# Designing a nanobody against a DUF4754 family protein

The target is a DUF4754 family protein from Enterobacterales, or possibly one domain of it. The site considered here spans helices and adjoining loop residues, mixing acidic and hydrophobic side chains.

Target sequence: MNRPYMQLINDLLERYNFAIYEKGLNYEPIAAESLIQGLKGLQQTAFFASDSDAYKEISHLLSCIEDGYLFMPYDITLAA

Starting nanobody: EVQLVESGGGLVQPGGSLRLSCAASGFTFSSYLMGWFRQAPGQEREFVALISKSGRNADYSDSAKGRFTISRDNAKNTVYLQMNSLKPEDTGVYFCAAKGGYFSTRPAAYYNYWGQGTQVTVSS

The predicted pose of the binder on its target:
Amino acid sequence: MNRPYMQLINDLLERYNFAIYEKGLNYEPIAAESLIQGLKGLQQTAFFASDSDAYKEISHLLSCIEDGYLFMPYDITLAA
Amino acid sequence: EVQLVESGGGLVQPGGSLRLSCAASGFTFSSYLMGWFRQAPGQEREFVALISKSGRNADYSDSAKGRFTISRDNAKNTVYLQMNSLKPEDTGVYFCAAKGGYFSTRPAAYYNYWGQGTQVTVSS
Repeated sequence: MNRPYMQLINDLLERYNFAIYEKGLNYEPIAAESLIQGLKGLQQTAFFASDSDAYKEISHLLSCIEDGYLFMPYDITLAA
Repeated sequence: EVQLVESGGGLVQPGGSLRLSCAASGFTFSSYLMGWFRQAPGQEREFVALISKSGRNADYSDSAKGRFTISRDNAKNTVYLQMNSLKPEDTGVYFCAAKGGYFSTRPAAYYNYWGQGTQVTVSS
């Protein structure tokens, strides 16, 4: 995946973890929705840029999140 | 009204097997993560296993890994726990639980709906 996309994805993930750290675990559904909308925006950007590798990787990540598969590492809360 | 109804518990000898079922109704089953928890007398409820919405991915406690298998059938609105190589320390009430949202998690506090439980007793 292109490095700028990776940086933007990491920023969205850090915002998610910070929102949970700040507002508590009951905020997770709201924080997750914000993450999903940000990732959909990046997915669309990759589509319009004809960056098929980025599009596929972002689409896979969205699929994992929508399936409830991905554990968000709480160890990121130590970095926020 | 949401209902989760566990079945398949019973008395079994050490080394034996049981298959638990949890029938779900009153919500869109395929949109929920499903989990199994257990509680021994005098103990806190502990995480056993969870399964993603599609059933493609599962997570297990250390004590369950290699012995237990969680699965789901979204057409039948049912989640299963196959328990093999049972030990006396597996004795307890097993609860089915459902979680909305987008991420896997083990703490019971995140789970929205709970069944009434089914007793599993492993004794010689």

Every structure and binding outcome here is computed, not measured. Numbering runs sequentially along each chain, not by an antibody scheme. Each variant edits the parent sequence, meaning the best binder so far, in its binding loops (CDRs). The starting nanobody cannot be placed reliably on the target.

## 1. Positions 54 and 102

With S to N at position 54 in CDR2 and Y to L at position 102 in CDR3, does the binder become less sticky? Yes, it is predicted to be less sticky. Neither design has a dependable pose, so contacts cannot explain why, and neither edit can be blamed alone.

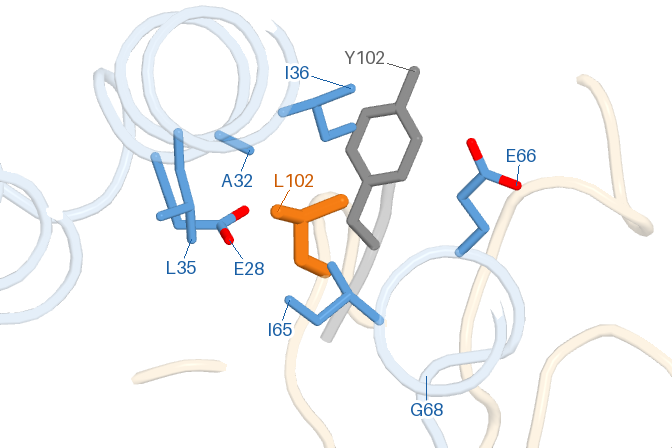
Y to L at position 102, with the old side chain gray, the new one orange, and target residues including A32, I36 and I65 blue. Dashes in these pictures mark polar contacts in a single prediction; some don't hold up in repeat predictions, and the text doesn't count them.

## 2. Position 52

How does S to H at position 52 look for binding? Poor: predicted binding deteriorates. A ring replaces a small hydroxyl side chain in CDR2, but the placement remains too uncertain to reveal a cause.

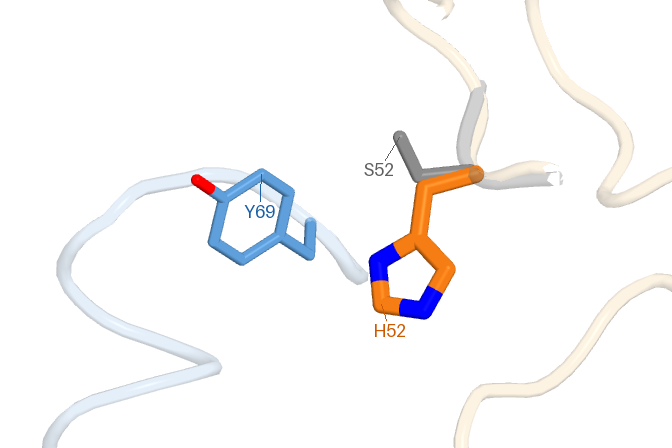
S to H at position 52 near target Y69, with the old binder laid onto the new pose.

## 3. Position 59

Would D to N at position 59 be a step backward? No, it is a predicted step forward. The binder now has a credible pose, with N59 in CDR2 against target F71. Asparagine keeps roughly aspartate's shape without its charge, which probably suits an aromatic neighbor on an acidic target. This variant becomes the parent sequence.

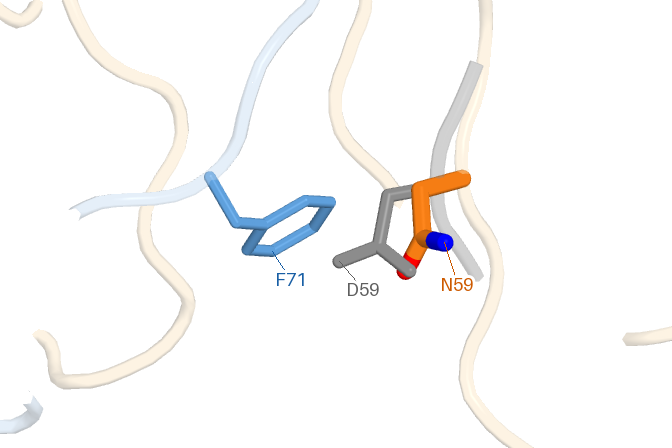
D to N at position 59, beside target F71.

## 4. Position 110

Is Y to I at position 110 tolerated without loss of affinity? No, modelled affinity falls. This CDR3 tyrosine rests against target L25 and M72, and with isoleucine the pose becomes uncertain. A shorter, branched side chain may fail to span that hydrophobic surface.

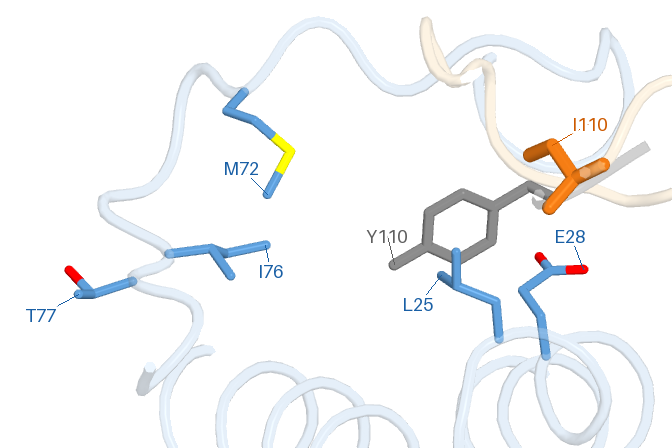
Y to I at position 110, near target L25, M72 and I76.

## 5. Positions 53 and 104

With K to H at position 53 and S to W at position 104, does the binder lose its grip? Its predicted grip does weaken. In the parent sequence, K53 hydrogen-bonds to target E66 and D67, while S104 in CDR3 pairs backbones with target G68, L70 and M72. The variant has no reliable placement, and either edit could be responsible.

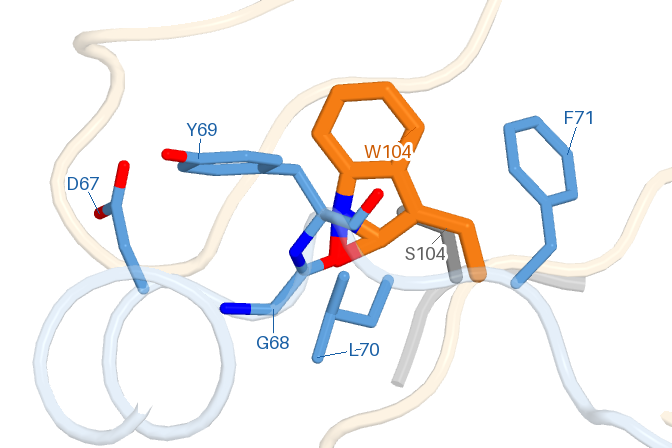
S to W at position 104, beside target residues D67 through F71.

## 6. Positions 50 and 102

How do L to F at position 50 and Y to I at position 102 look together? Unfavorable, as computed binding declines. Binder L50 in CDR2 originally meets target F71, while binder Y102 lies against target A32, E33, I36 and I65 and hydrogen-bonds to E33. No clear pose survives. Isoleucine cannot supply that bond, though the bulkier residue at 50 may also matter.

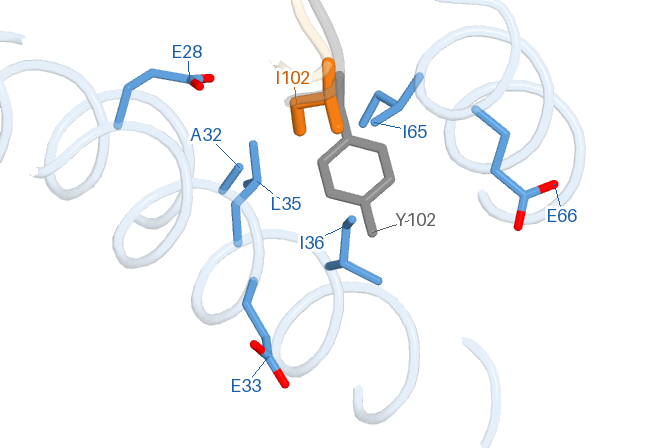
Y to I at position 102, among target A32, E33, I36 and I65.

## 7. Positions 102 and 104

Would Y to I at position 102 with S to H at position 104 set the binder back? Yes, predicted binding worsens. The edits alter both the tyrosine on the target's helices and the serine along its loop, and the pose becomes doubtful. Every variant replacing binder Y102 has fared worse, but none isolates that edit.

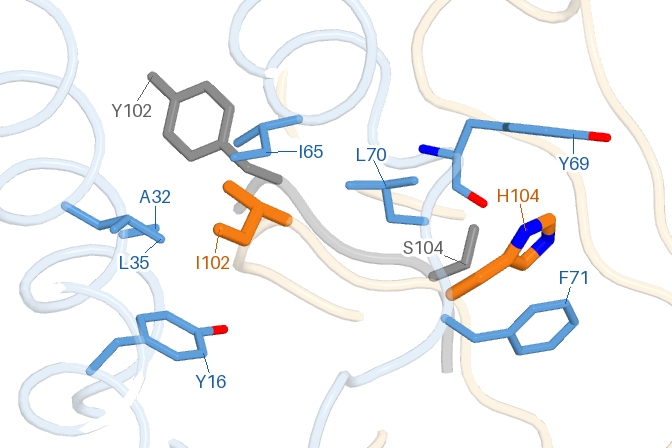
Y to I at position 102 and S to H at position 104, near target A32, I65, L70 and F71.

## 8. Position 54

Is S to H at position 54 tolerated? Yes, with predicted affinity about unchanged. Serine's side-chain hydrogen bond to target D67 gives way to one from histidine to target E66, while the backbone bond to D67 stays. Binder R56 gains a salt bridge to target E66 as binder K99 loses one to target E28. These trades may cancel, and the parent sequence keeps serine.

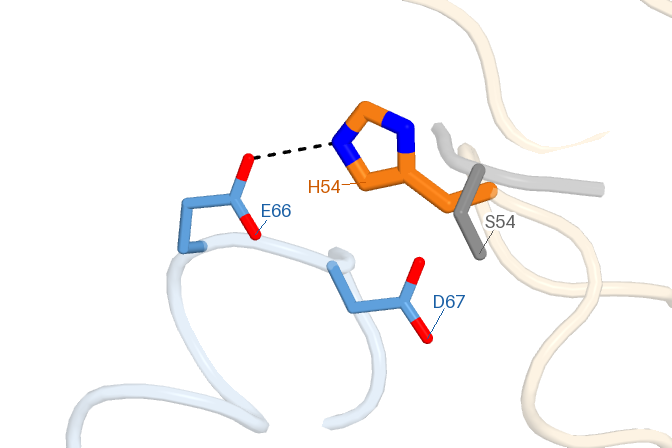
S to H at position 54, beside target E66 and D67.

## 9. Position 52

Does S to D at position 52 make the binder less sticky? Yes, according to the prediction. Serine touches and hydrogen-bonds to target D67, whereas the aspartate variant cannot be placed with confidence. Repulsion between neighboring carboxylates is plausible, although it would not explain the earlier loss with histidine. Both may fit less well than a small hydroxyl.

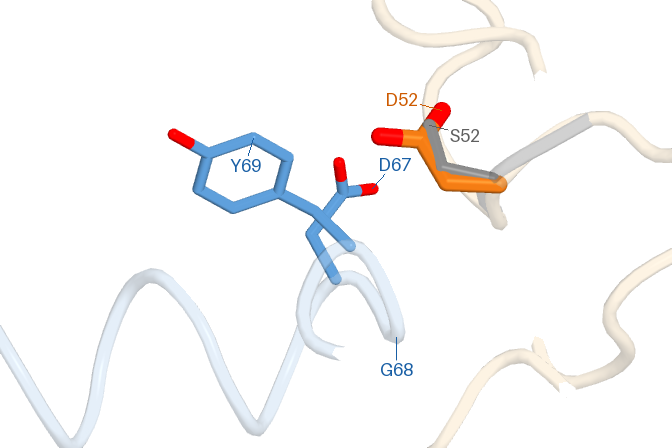
S to D at position 52 near target D67, G68 and Y69, with the variant laid onto the earlier pose.

## 10. Positions 50 and 106

What is the outlook for L to Y at position 50 with R to Y at position 106? Poor, with weaker binding expected. Binder L50 sits against target F71, which R106 in CDR3 only grazes. With two new aromatic rings the pose is unresolved, and their effects cannot be separated.

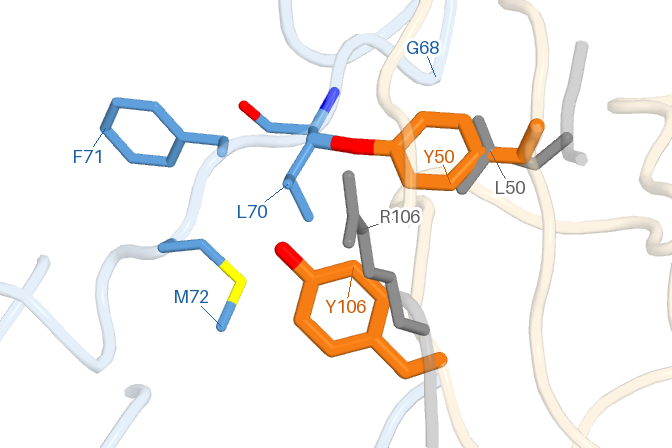
L to Y at position 50 and R to Y at position 106, near target F71 and M72.

## 11. Position 105

Would T to M at position 105 be a step backward? No, the prediction is more like standing still. Both side chains contact target M72 from CDR3, so methionine's extra reach apparently adds little. Threonine stays.

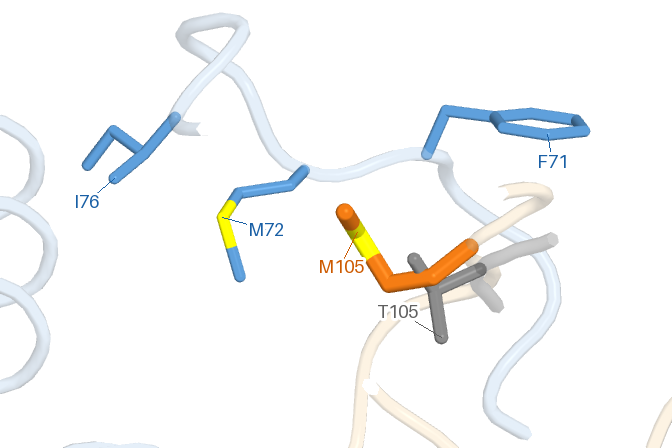
T to M at position 105, near target F71, M72 and I76.

## 12. Positions 100 and 107

Are G to A at position 100 and P to N at position 107 tolerated? Yes, and predicted affinity even improves. The direct contacts explain little: position 100 loses a faint touch on target E28, and position 107 gains one on target D75. Among other shifts, binder L50 and A58 gain contacts with target Y69, while binder K99 loses its salt bridge. Replacing glycine and proline may reshape CDR3. Both edits enter the parent sequence, with neither credited alone.

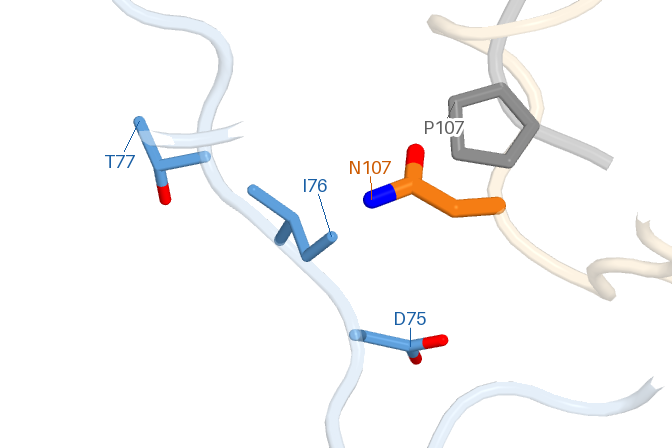
P to N at position 107, near target D75, I76 and T77.

## 13. Position 103

With F to W at position 103, does the binder become less sticky? Yes, its modelled hold weakens. Tryptophan keeps this CDR3 phenylalanine's contacts with target L25, E28 and L70, and adds M72 and I76. These contacts do not explain the loss, a reminder that touching more residues need not mean fitting better.

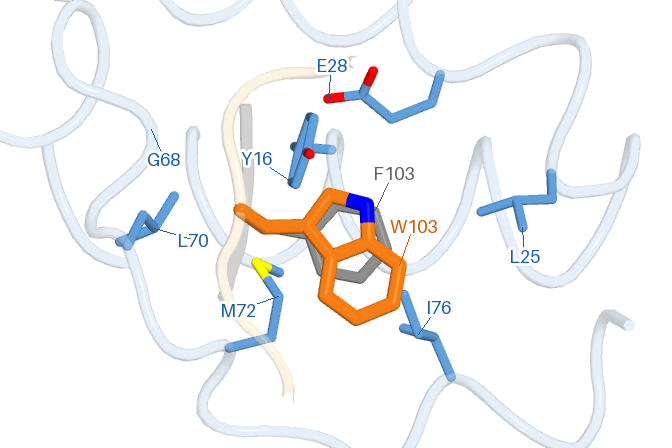
F to W at position 103, among target L25, E28, L70, M72 and I76.

## 14. Position 53

How does K to Y at position 53 look for binding? Unpromising: computed binding deteriorates. Tyrosine preserves the backbone hydrogen bonds to target D67 and adds contact with E66. The likely cost is removing a positive charge beside these acidic residues.

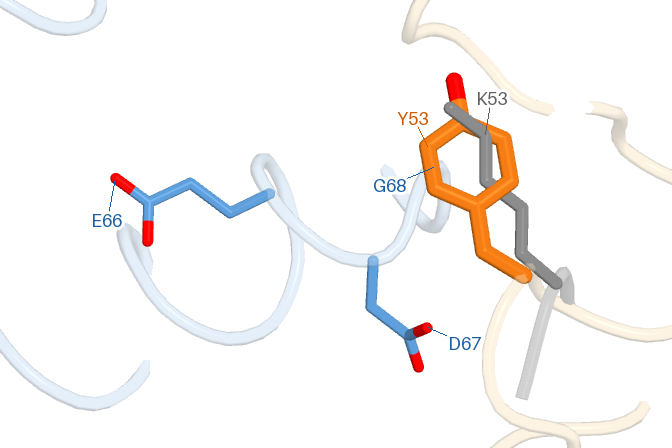
K to Y at position 53, beside target E66, D67 and G68.

## 15. Position 103

Would F to M at position 103 be a setback? Yes, binding is predicted to worsen. Methionine meets only target M72, giving up L25, E28 and L70. Together with the tryptophan result, this suggests that phenylalanine's size and flat shape both matter.

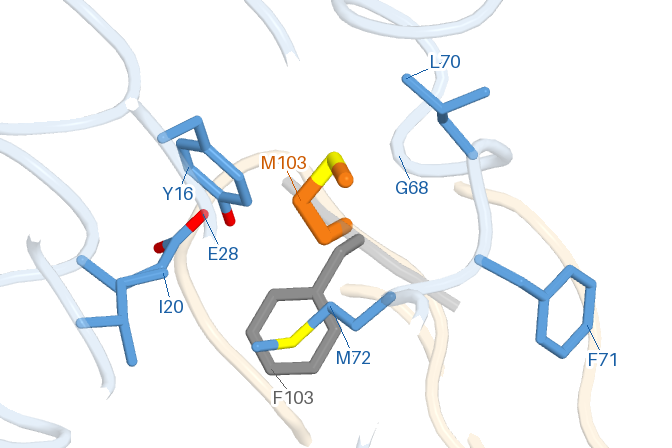
F to M at position 103, near target E28, L70 and M72.

## 16. Position 50

Can the binder accept L to I at position 50 without losing affinity? Yes, expected affinity is about the same. Leucine lies against target Y69 and F71, while isoleucine merely brushes F71. Gains elsewhere, including a restored salt bridge from binder K99 to target E28, may compensate. The parent sequence retains leucine.

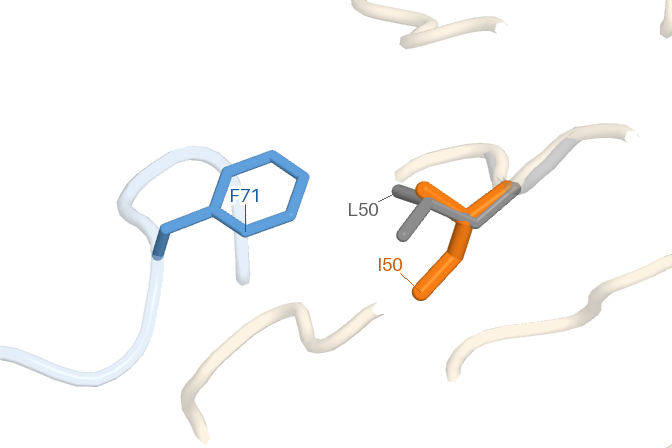
L to I at position 50 near target F71, with the old binder laid onto the new pose.

## 17. Position 110

Does Y to M at position 110 loosen the binder's hold? Yes, a weaker hold is predicted. Tyrosine now contacts target L25 and L78 and hydrogen-bonds to the I76 backbone. Methionine touches target L25 and M72 but lacks that bond. Since isoleucine also fares worse, hydrophobicity alone seems insufficient here.

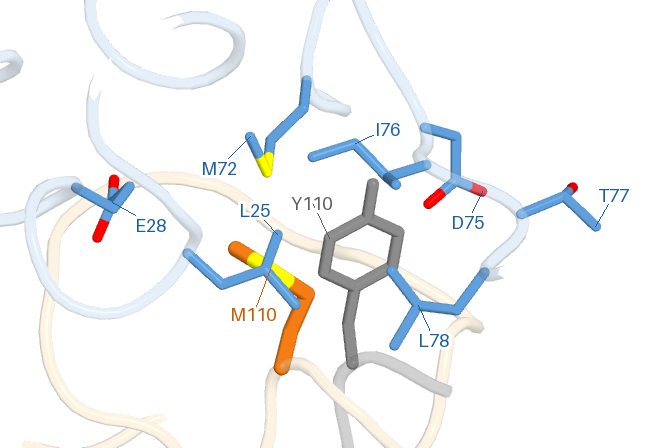
Y to M at position 110, near target L25, M72, I76 and L78.

## 18. Position 104

How does S to L at position 104 look for binding? Very promising: predicted binding improves greatly. Serine hydrogen-bonds to the target G68 backbone and touches F71. Leucine gives up that bond but lies along target G68, Y69, L70 and F71, keeping the backbone pairing with L70 and adding one with M72.

The pose shifts: binder S52 leaves target D67 for G68, binder N57 bonds to the G68 backbone, and binder K99 regains target E28. An aliphatic side chain probably covers this loop better than serine does. The earlier tryptophan and histidine rings may fit differently, though both came with other edits. Leucine joins the parent sequence.

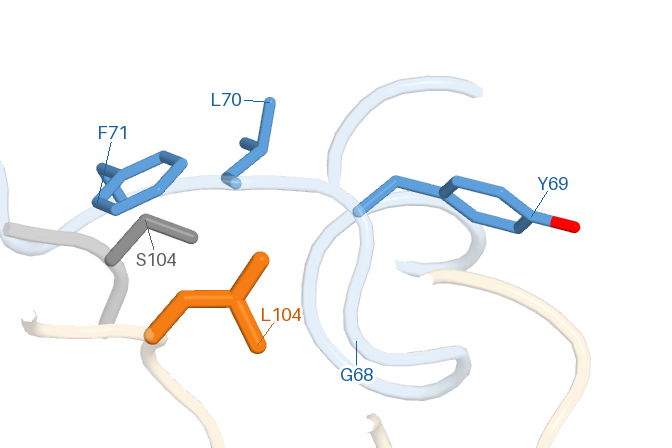
S to L at position 104, beside target G68, Y69, L70 and F71.

## 19. Position 112

Would N to S at position 112 be a step backward? No, modelled binding stays about level. This CDR3 asparagine only skims target N26, and serine makes no lasting contact, suggesting a peripheral position. Binder R56 also loses its salt bridge to target D67, without evident cost. The edit is not kept.

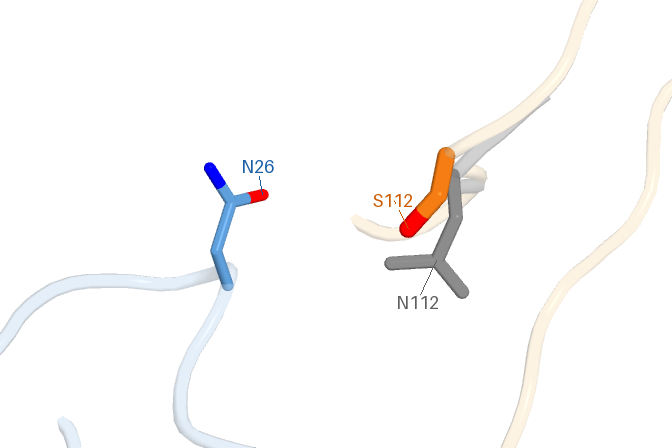
N to S at position 112, near target N26.

## The resulting design and its lessons

The best design is variant 18, predicted to bind far better than the start. It carries D to N at position 59, G to A at position 100, S to L at position 104 and P to N at position 107.

Final sequence: EVQLVESGGGLVQPGGSLRLSCAASGFTFSSYLMGWFRQAPGQEREFVALISKSGRNANYSDSAKGRFTISRDNAKNTVYLQMNSLKPEDTGVYFCAAKAGYFLTRNAAYYNYWGQGTQVTVSS

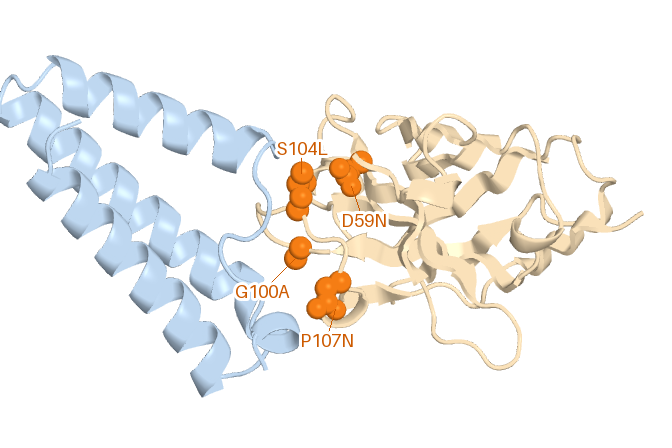
The final complex, with the target pale blue, the binder pale orange and side chains that differ from the start as orange spheres.

The predictions favor an interface carried by hydrophobic residues in CDR3. Leucine at 104 covers the target loop and pairs backbones with L70 and M72. Phenylalanine at 103 nestles among target Y16, L35, I65 and L70. Tyrosines at 102 and 110 combine packing with hydrogen bonds to target E33 and the I76 backbone, respectively, although 102 is never edited alone.

Around that core, they favor an aliphatic residue at 50 and neutral asparagine at 59 against target F71, small serine at 52, and lysine at 53. Alanine at 100 and asparagine at 107, favored as a pair, end up against target P29 and D75. Positions 54, 105 and 112 tolerate the single edits tried.

The predictions argue against aspartate at 52 or 59, histidine at 52, tyrosine at 53, a larger ring or flexible chain at 103, and a purely hydrophobic replacement for tyrosine at 110.